# Minibinder interface with a Vibrio phosphate ABC transporter substrate-binding protein

Target sequence: MKYLSLCLLFMSSQACAGFYIVVNVNNAMNAISVEDVADVYLGRKKVLGSVYIDQVLDRTGEPRRRFFLTVTNMRESQVNAYWAKLKFSGRMRAPEMVEAERELLNIIANNPQAIGYMTEPPPEGAGVRVALYIDE

Starting binder sequence: QPMTPEELEAEEAFLLNAMRQFRSNTRHYRRQARRTGDQDDLDMYAFWREMYRDARRRYYAVRRARRAQ

Modelled complex:
């Protein structure tokens, strides 16, 4: 049926949007929640799933805006203000921005205590694993 | 404990740079709030204005401390 094929094409073009929380393949992190991820990315926690996180990796551009809106309910201007205040008052480090996906994967693969996020699943054999998928 | 001259110099430079950035952000969101009237832009204007006031206060305190040395 021609209409069934058109419906499938239309539905596939509206595929799920979300975020893959990515850690080192050897990270023995316990199950985590969206709230746990939010707390790490806002500097409220340094321990996630019983594993100390020493490197929190952020993205740039549209993925970053979407991520913080989904995970923290904050607009990008509010996120930038939040971190400016903490940096100015408390000497806390904001998550490190990484633009290139290949560099993000490389950093995570070489640090068992790193965490990041991606909008596509990481490639097999990259030395990383998905700790949580978060629907947008 | 009093800060060393080197610490005060570094703190002054840090605060001056912060003041400049926060002032620029304050001016930006003041213009945006006037243009849009959006509560979000008004909130960002108020936020950066307070950041600027705090940085300015600390900056002149550091300058006073440096003159006292």
């Amino acid at each position: 049926m021609k209409y069934l094929s058109l419906c499938l094409l239309f539905m596939s073009s509206q595929a799920c949007a979300g975020f893959y929380i990515v850690v080192n393949v050897n990270n023995a992190m316990n199950a985590i929640s969206v709230e746990d991820v939010a707390d790490v990315y806002l500097g409220r926690k340094k321990v996630l799933g019983s594993v100390y996180i020493d490197q929190v990796l952020d993205r740039t551009g549209e993925p970053r805006r979407r991520f913080f809106l989904t995970v923290t309910n904050m607009r990008e201007s509010q996120v930038n203000a939040y971190w400016a205040k903490l940096k100015f008052s408390g000497r806390m480090r904001a998550p490190e921005m990484v633009e290139a996906e290949r560099e993000l994967l490389n950093i995570i693969a070489n640090n068992p205590q790193a965490i990041g996020y991606m909008t596509e699943p990481p490639p097999e054999g990259a030395g990383v694993r998905v700790a949580l998928y978060i629907d947008e | 404990q009093p800060m060393t001259p080197e610490e005060l110099e570094a703190e002054e430079a840090f605060l001056l740079n912060a003041m400049r950035q926060f002032r620029s952000n304050t001016r930006h969101y003041r213009r945006q709030a006037r243009r849009t009237g959006d509560q979000d832009d008004l909130d960002m204007y108020a936020f950066w204005r307070e950041m600027y006031r705090d940085a300015r206060r600390r900056y002149y305190a550091v300058r006073r401390a440096r003159r006292a040395q």

Every structure and binding outcome here comes from computation, and none from measurement.

## Binder helix 2 around position 47

The outcome of mutating binder phenylalanine 47 to lysine is a large predicted loss of binding. In the starting design, Phe47 lies against target Ala81 and Lys85, whereas the lysine candidate cannot be placed on the target with confidence. Losing the ring probably removes useful packing, and a positive charge near Lys85 may add repulsion. The starting sequence remains the working design.

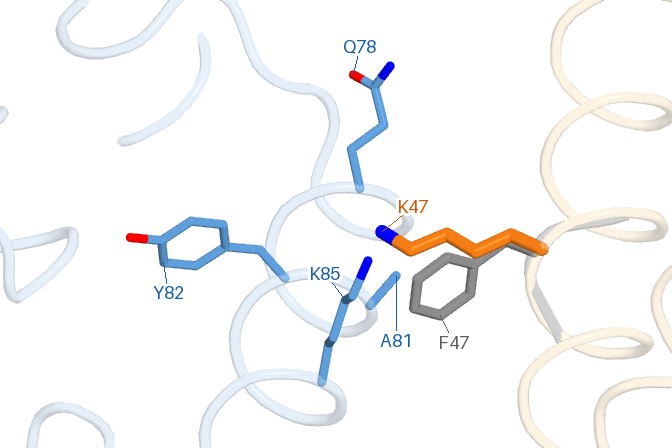
Phenylalanine 47 to lysine, overlaid on the earlier pose, with the old side chain gray, the new one orange, and target Gln78, Ala81, Tyr82 and Lys85 blue. In every panel, a dashed line is a polar contact in that particular model; a bond that most other predictions lack is treated as absent in the text.

With phenylalanine 47 changed to arginine, the binder is predicted to perform far worse than the working design. No reliable complex emerges, and Phe47 stays. Arginine has a flat end group, but its charge likely makes it a poor substitute for a ring against target Ala81 and Lys85.

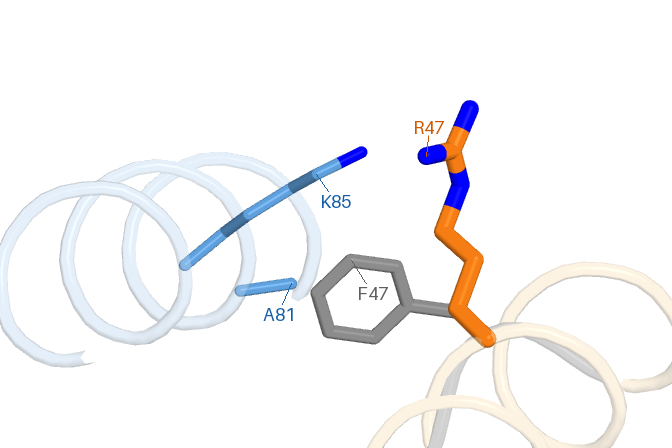
Phenylalanine 47 to arginine, overlaid on the earlier pose, beside target Ala81 and Lys85.

Mutating aspartate 43 to glutamate yields a tighter predicted binder, which becomes the working design. Glutamate keeps the negative charge and reaches one carbon farther. Neither side chain holds a steady target contact in this comparison, so the contacts do not explain the gain.

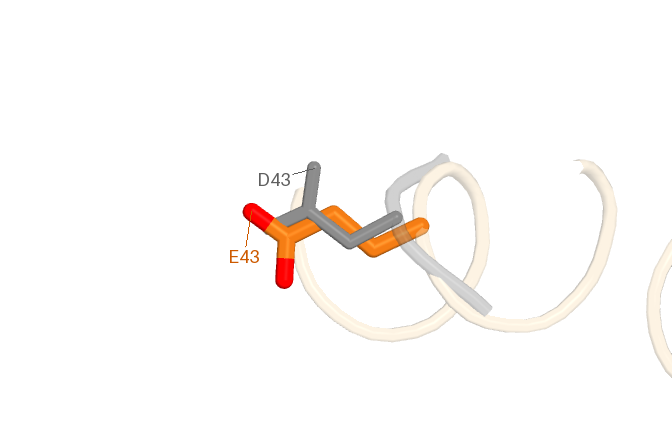
Aspartate 43 to glutamate, with no target residue near enough to be drawn.

The result of changing phenylalanine 47 to leucine is a steep drop in computed binding, so the mutation is set aside. The binder's placement becomes uncertain even though leucine is nonpolar. This suggests that target Ala81 and Lys85 need the breadth of a ring as well as its hydrophobicity.

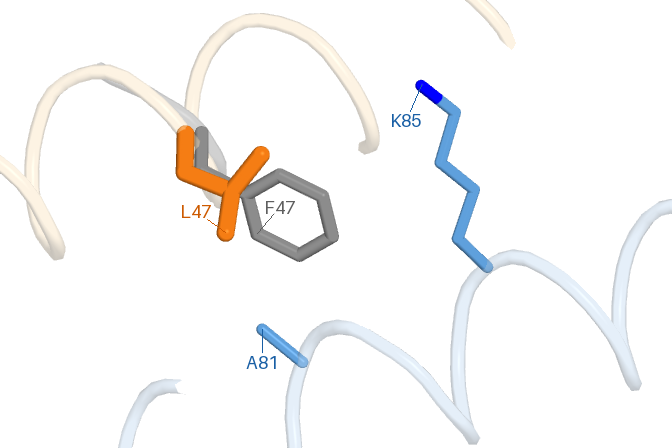
Phenylalanine 47 to leucine, beside target Ala81 and Lys85.

## The target helix from Ser77 to Phe88

The candidate with alanine 18 changed to leucine is modelled to bind far less well than the working design. Ala18, on binder helix 1, sits against target Phe88, and the leucine form has no dependable docking position. The larger side chain probably takes up room that the target's ring needs. Ala18 is kept.

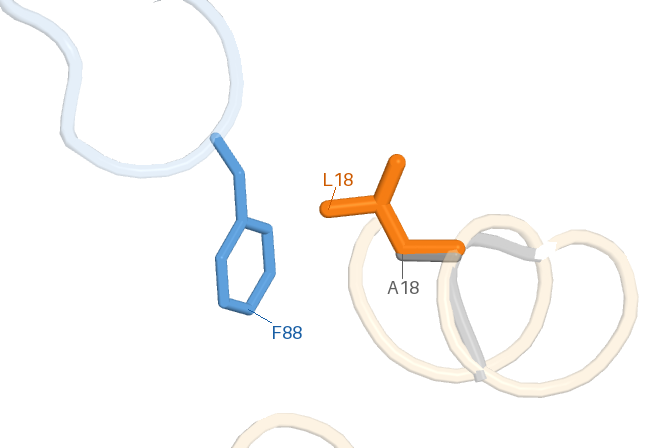
Alanine 18 to leucine, overlaid on the earlier pose, beside target Phe88.

Mutating phenylalanine 47 to methionine yields a much looser predicted binder and is not carried forward. Where Phe47 covers target Ala81 and Lys85, the flexible methionine gives no trustworthy arrangement. Charged and nonpolar replacements fare alike here, which points to loss of the aromatic ring as the shared cause.

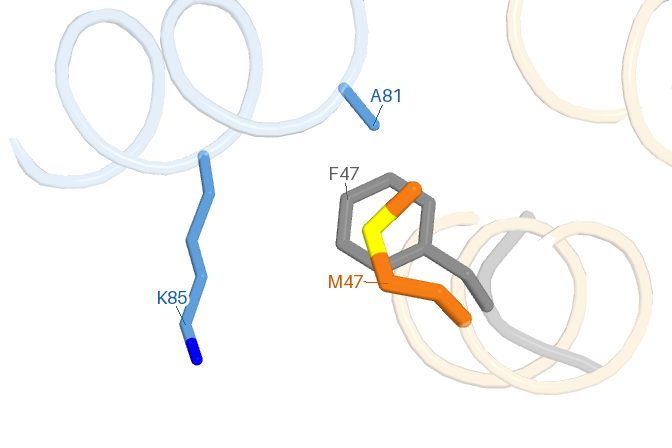
Phenylalanine 47 to methionine, beside target Ala81 and Lys85.

The outcome of tryptophan 48 to tyrosine is a gain in predicted binding, and Tyr48 joins Glu43 in the working design. On binder helix 2, Trp48 touches target Ala81 and Ala84, while Tyr48 retains only Ala81. The smaller, more polar ring may fit this surface more comfortably, though the contacts alone do not account for the improvement.

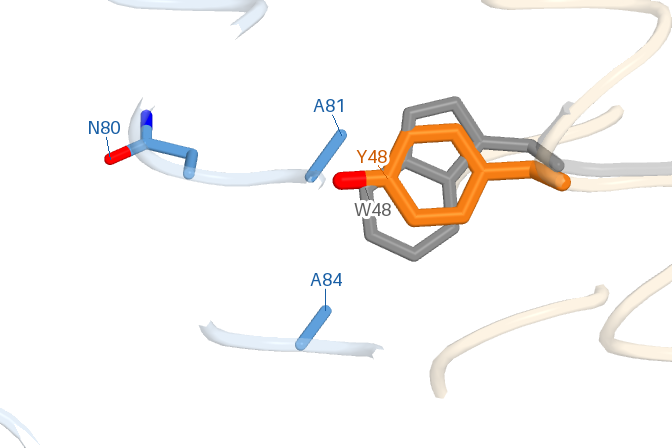
Tryptophan 48 to tyrosine, beside target Asn80, Ala81 and Ala84.

With methionine 51 changed to leucine, the binder is expected to perform far worse than the working design. Met51 extends from helix 2 to both target Lys85 and Phe88, but Leu51 meets only Lys85. The shorter, branched side chain seems unable to span the two, and Met51 stays.

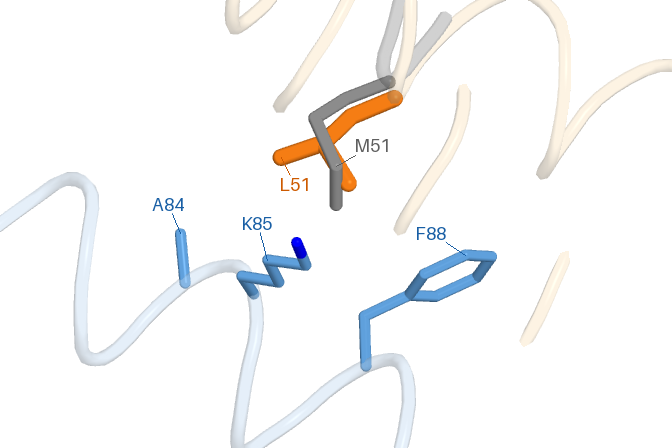
Methionine 51 to leucine, beside target Ala84, Lys85 and Phe88.

Changing tyrosine 29 to threonine gives a far weaker binder in the prediction, so Tyr29 is retained. This helix 1 residue only grazes target Ser77, yet without it the complex is no longer confidently modelled. So light a contact hardly explains the loss. The ring may support the binder's own fold, and threonine, which branches next to the backbone, is generally less suited to helices.

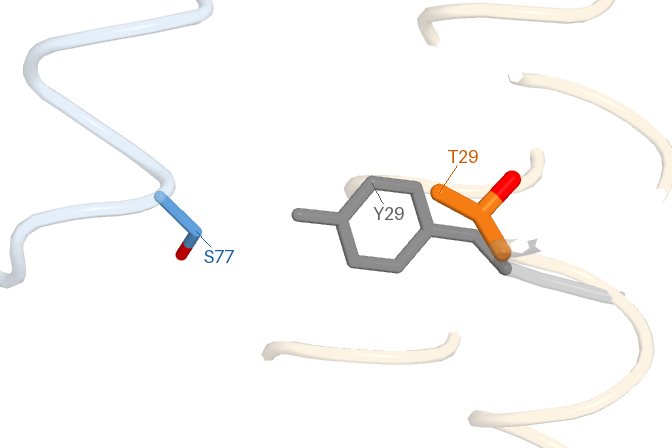
Tyrosine 29 to threonine, overlaid on the earlier pose, beside target Ser77.

## Around target Phe88 and Arg91

The result of mutating arginine 58 to glutamate is a large loss of predicted binding. Arg58, on binder helix 2, rests against target Phe88, while the glutamate candidate finds no convincing position. Arginine's long chain and flat, positive tip generally suit an aromatic neighbour, and a shorter acidic side chain probably does not. Arg58 remains.

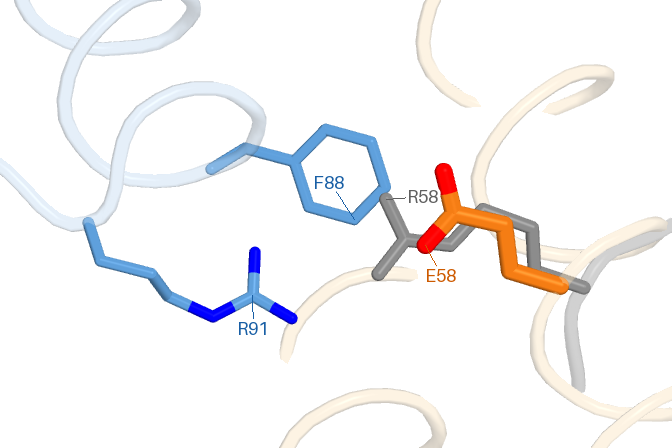
Arginine 58 to glutamate, beside target Phe88 and Arg91.

The leucine 15 to valine candidate is predicted to bind better than the working design and takes its place. Either side chain reaches target Phe88 from helix 1, and the new contacts appear elsewhere. Binder Glu11 forms a salt bridge with target Arg91, binder Phe14 settles against that same arginine, and binder Arg58 hydrogen bonds to the backbone of target Phe88. The smaller valine may let the binder seat itself so that these groups can meet.

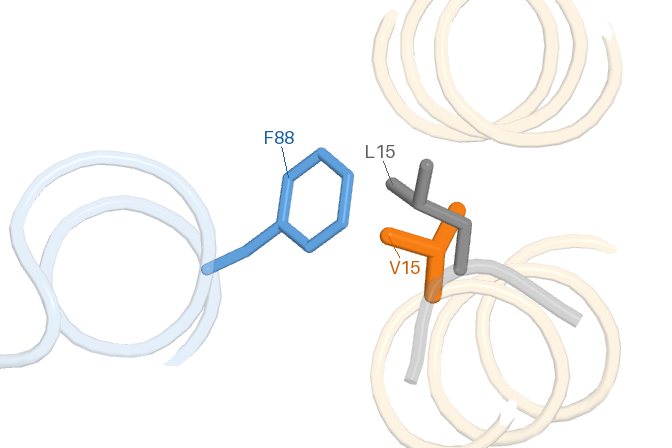
Leucine 15 to valine, beside target Phe88.

Mutating arginine 58 to leucine yields a much looser modelled binder, and the working design is unchanged. Leu58 still touches target Phe88, but its side chain cannot make the hydrogen bond to that residue's backbone. Together with the glutamate result, this suggests that the position needs arginine's reach and positive, hydrogen-donating tip.

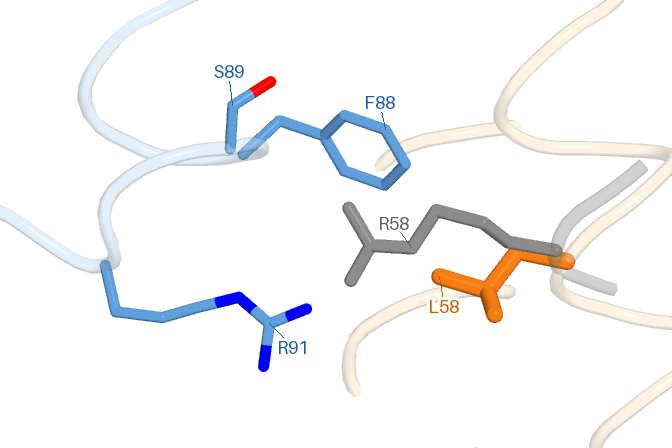
Arginine 58 to leucine, beside target Phe88, Ser89 and Arg91.

## Binder helix 2 from position 51 to 55

The outcome of alanine 55 to valine is a sharp fall in computed binding, so Ala55 stays. Its methyl group lies against target Phe88, and with valine the binding geometry is unresolved. As at binder position 18, added bulk probably crowds the target's ring.

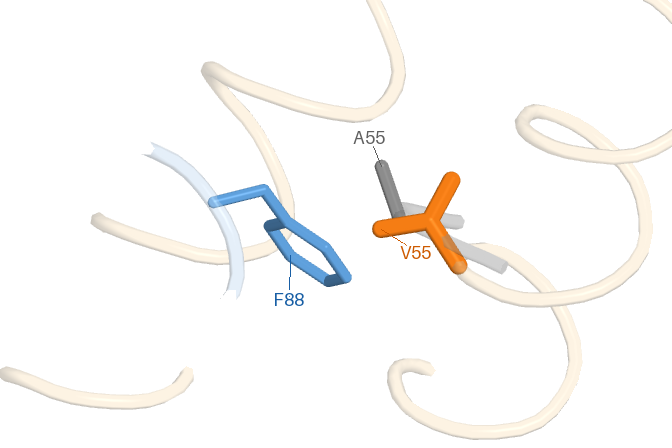
Alanine 55 to valine, beside target Phe88.

With aspartate 54 changed to alanine, predicted binding is about on a par with the working design, which keeps Asp54. Neither residue makes a lasting contact with the target, consistent with this side chain contributing little to the interface.

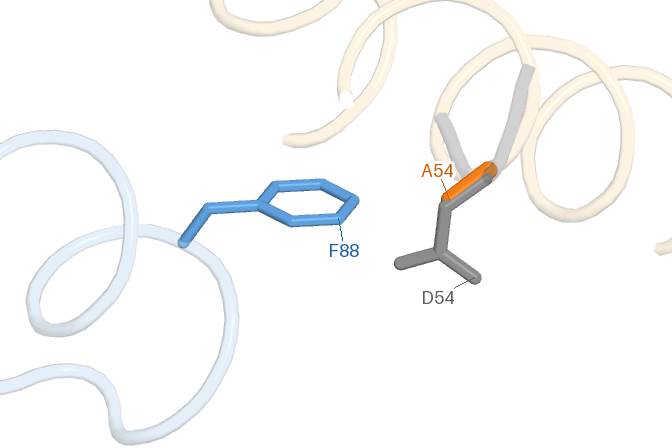
Aspartate 54 to alanine, with target Phe88.

Changing methionine 51 to aspartate produces a far looser predicted binder and is not kept. The methionine's contacts with target Lys85 and Phe88 give way to an uncertain placement. Aspartate could in principle pair with a lysine, but like leucine it probably lacks the reach needed here, and it brings a charge to a largely nonpolar contact.

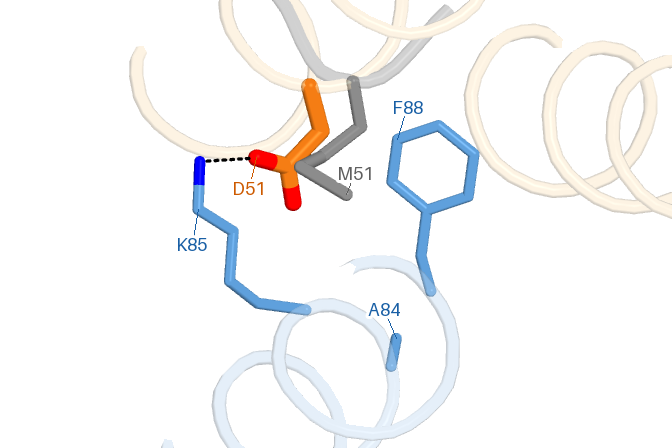
Methionine 51 to aspartate, beside target Ala84, Lys85 and Phe88.

The result of alanine 55 to leucine is a large loss of expected binding, and Ala55 is again retained. Alanine fits against target Phe88, while leucine gives no credible complex. Leucine suits helices well, so excess size is the likelier reason that both it and valine fare poorly.

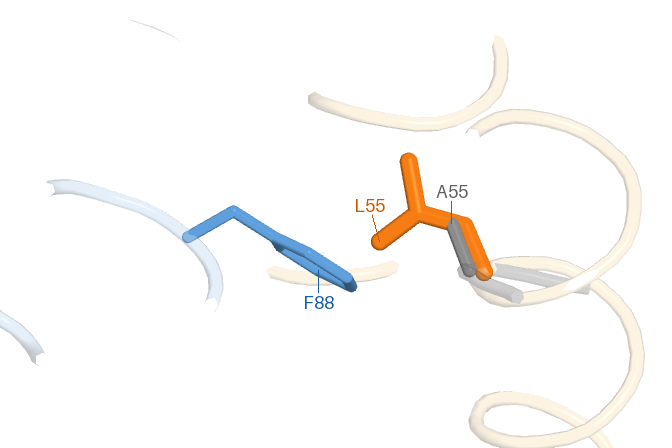
Alanine 55 to leucine, overlaid on the earlier pose, beside target Phe88.

## The whole interface

The best design of the series combines aspartate 43 to glutamate, tryptophan 48 to tyrosine and leucine 15 to valine. It is predicted to bind far better than the starting design, with a confidently modelled interface. In this complex binder Glu43 forms a salt bridge with target Arg75, a contact that is not steady when the mutation first enters.

Final binder sequence: QPMTPEELEAEEAFVLNAMRQFRSNTRHYRRQARRTGDQDDLEMYAFYREMYRDARRRYYAVRRARRAQ

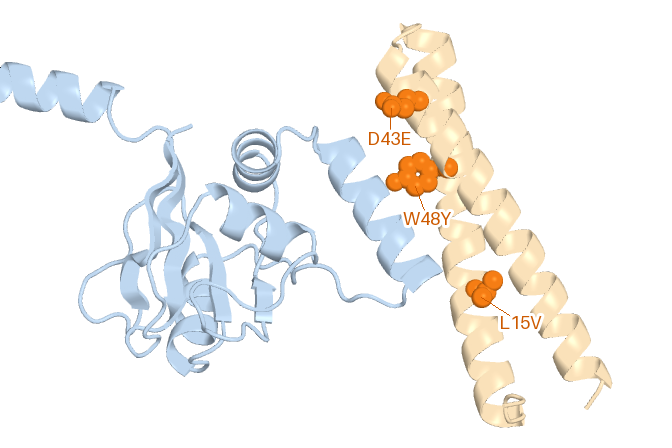
The whole final complex, with the target pale blue, the binder pale orange and the side chains that differ from the start as orange spheres.

The predictions favor a binder that encloses target Phe88 between its helices. Phe14, Val15 and Phe22 supply nonpolar surface, with valine preferred over leucine at 15, while alanines at 18 and 55 appear to leave room for the ring. Position 51 favors a long, flexible methionine that also reaches target Lys85, and position 58 an arginine that both touches Phe88 and hydrogen bonds to its backbone.

Along the target helix, the predictions favor phenylalanine at binder position 47 against Ala81 and Lys85, and tyrosine over tryptophan at 48, with binder Met44 covering target Ser77 and Ala81. Acidic binder residues meet the target's loop arginines at either end of the site: Glu11 pairs with Arg91, and Asp40 and Glu43 with Arg75. The changes to avoid are added bulk at 18 or 55, loss of the aromatic ring at 29 or 47, and shorter or acidic side chains at 51 or 58.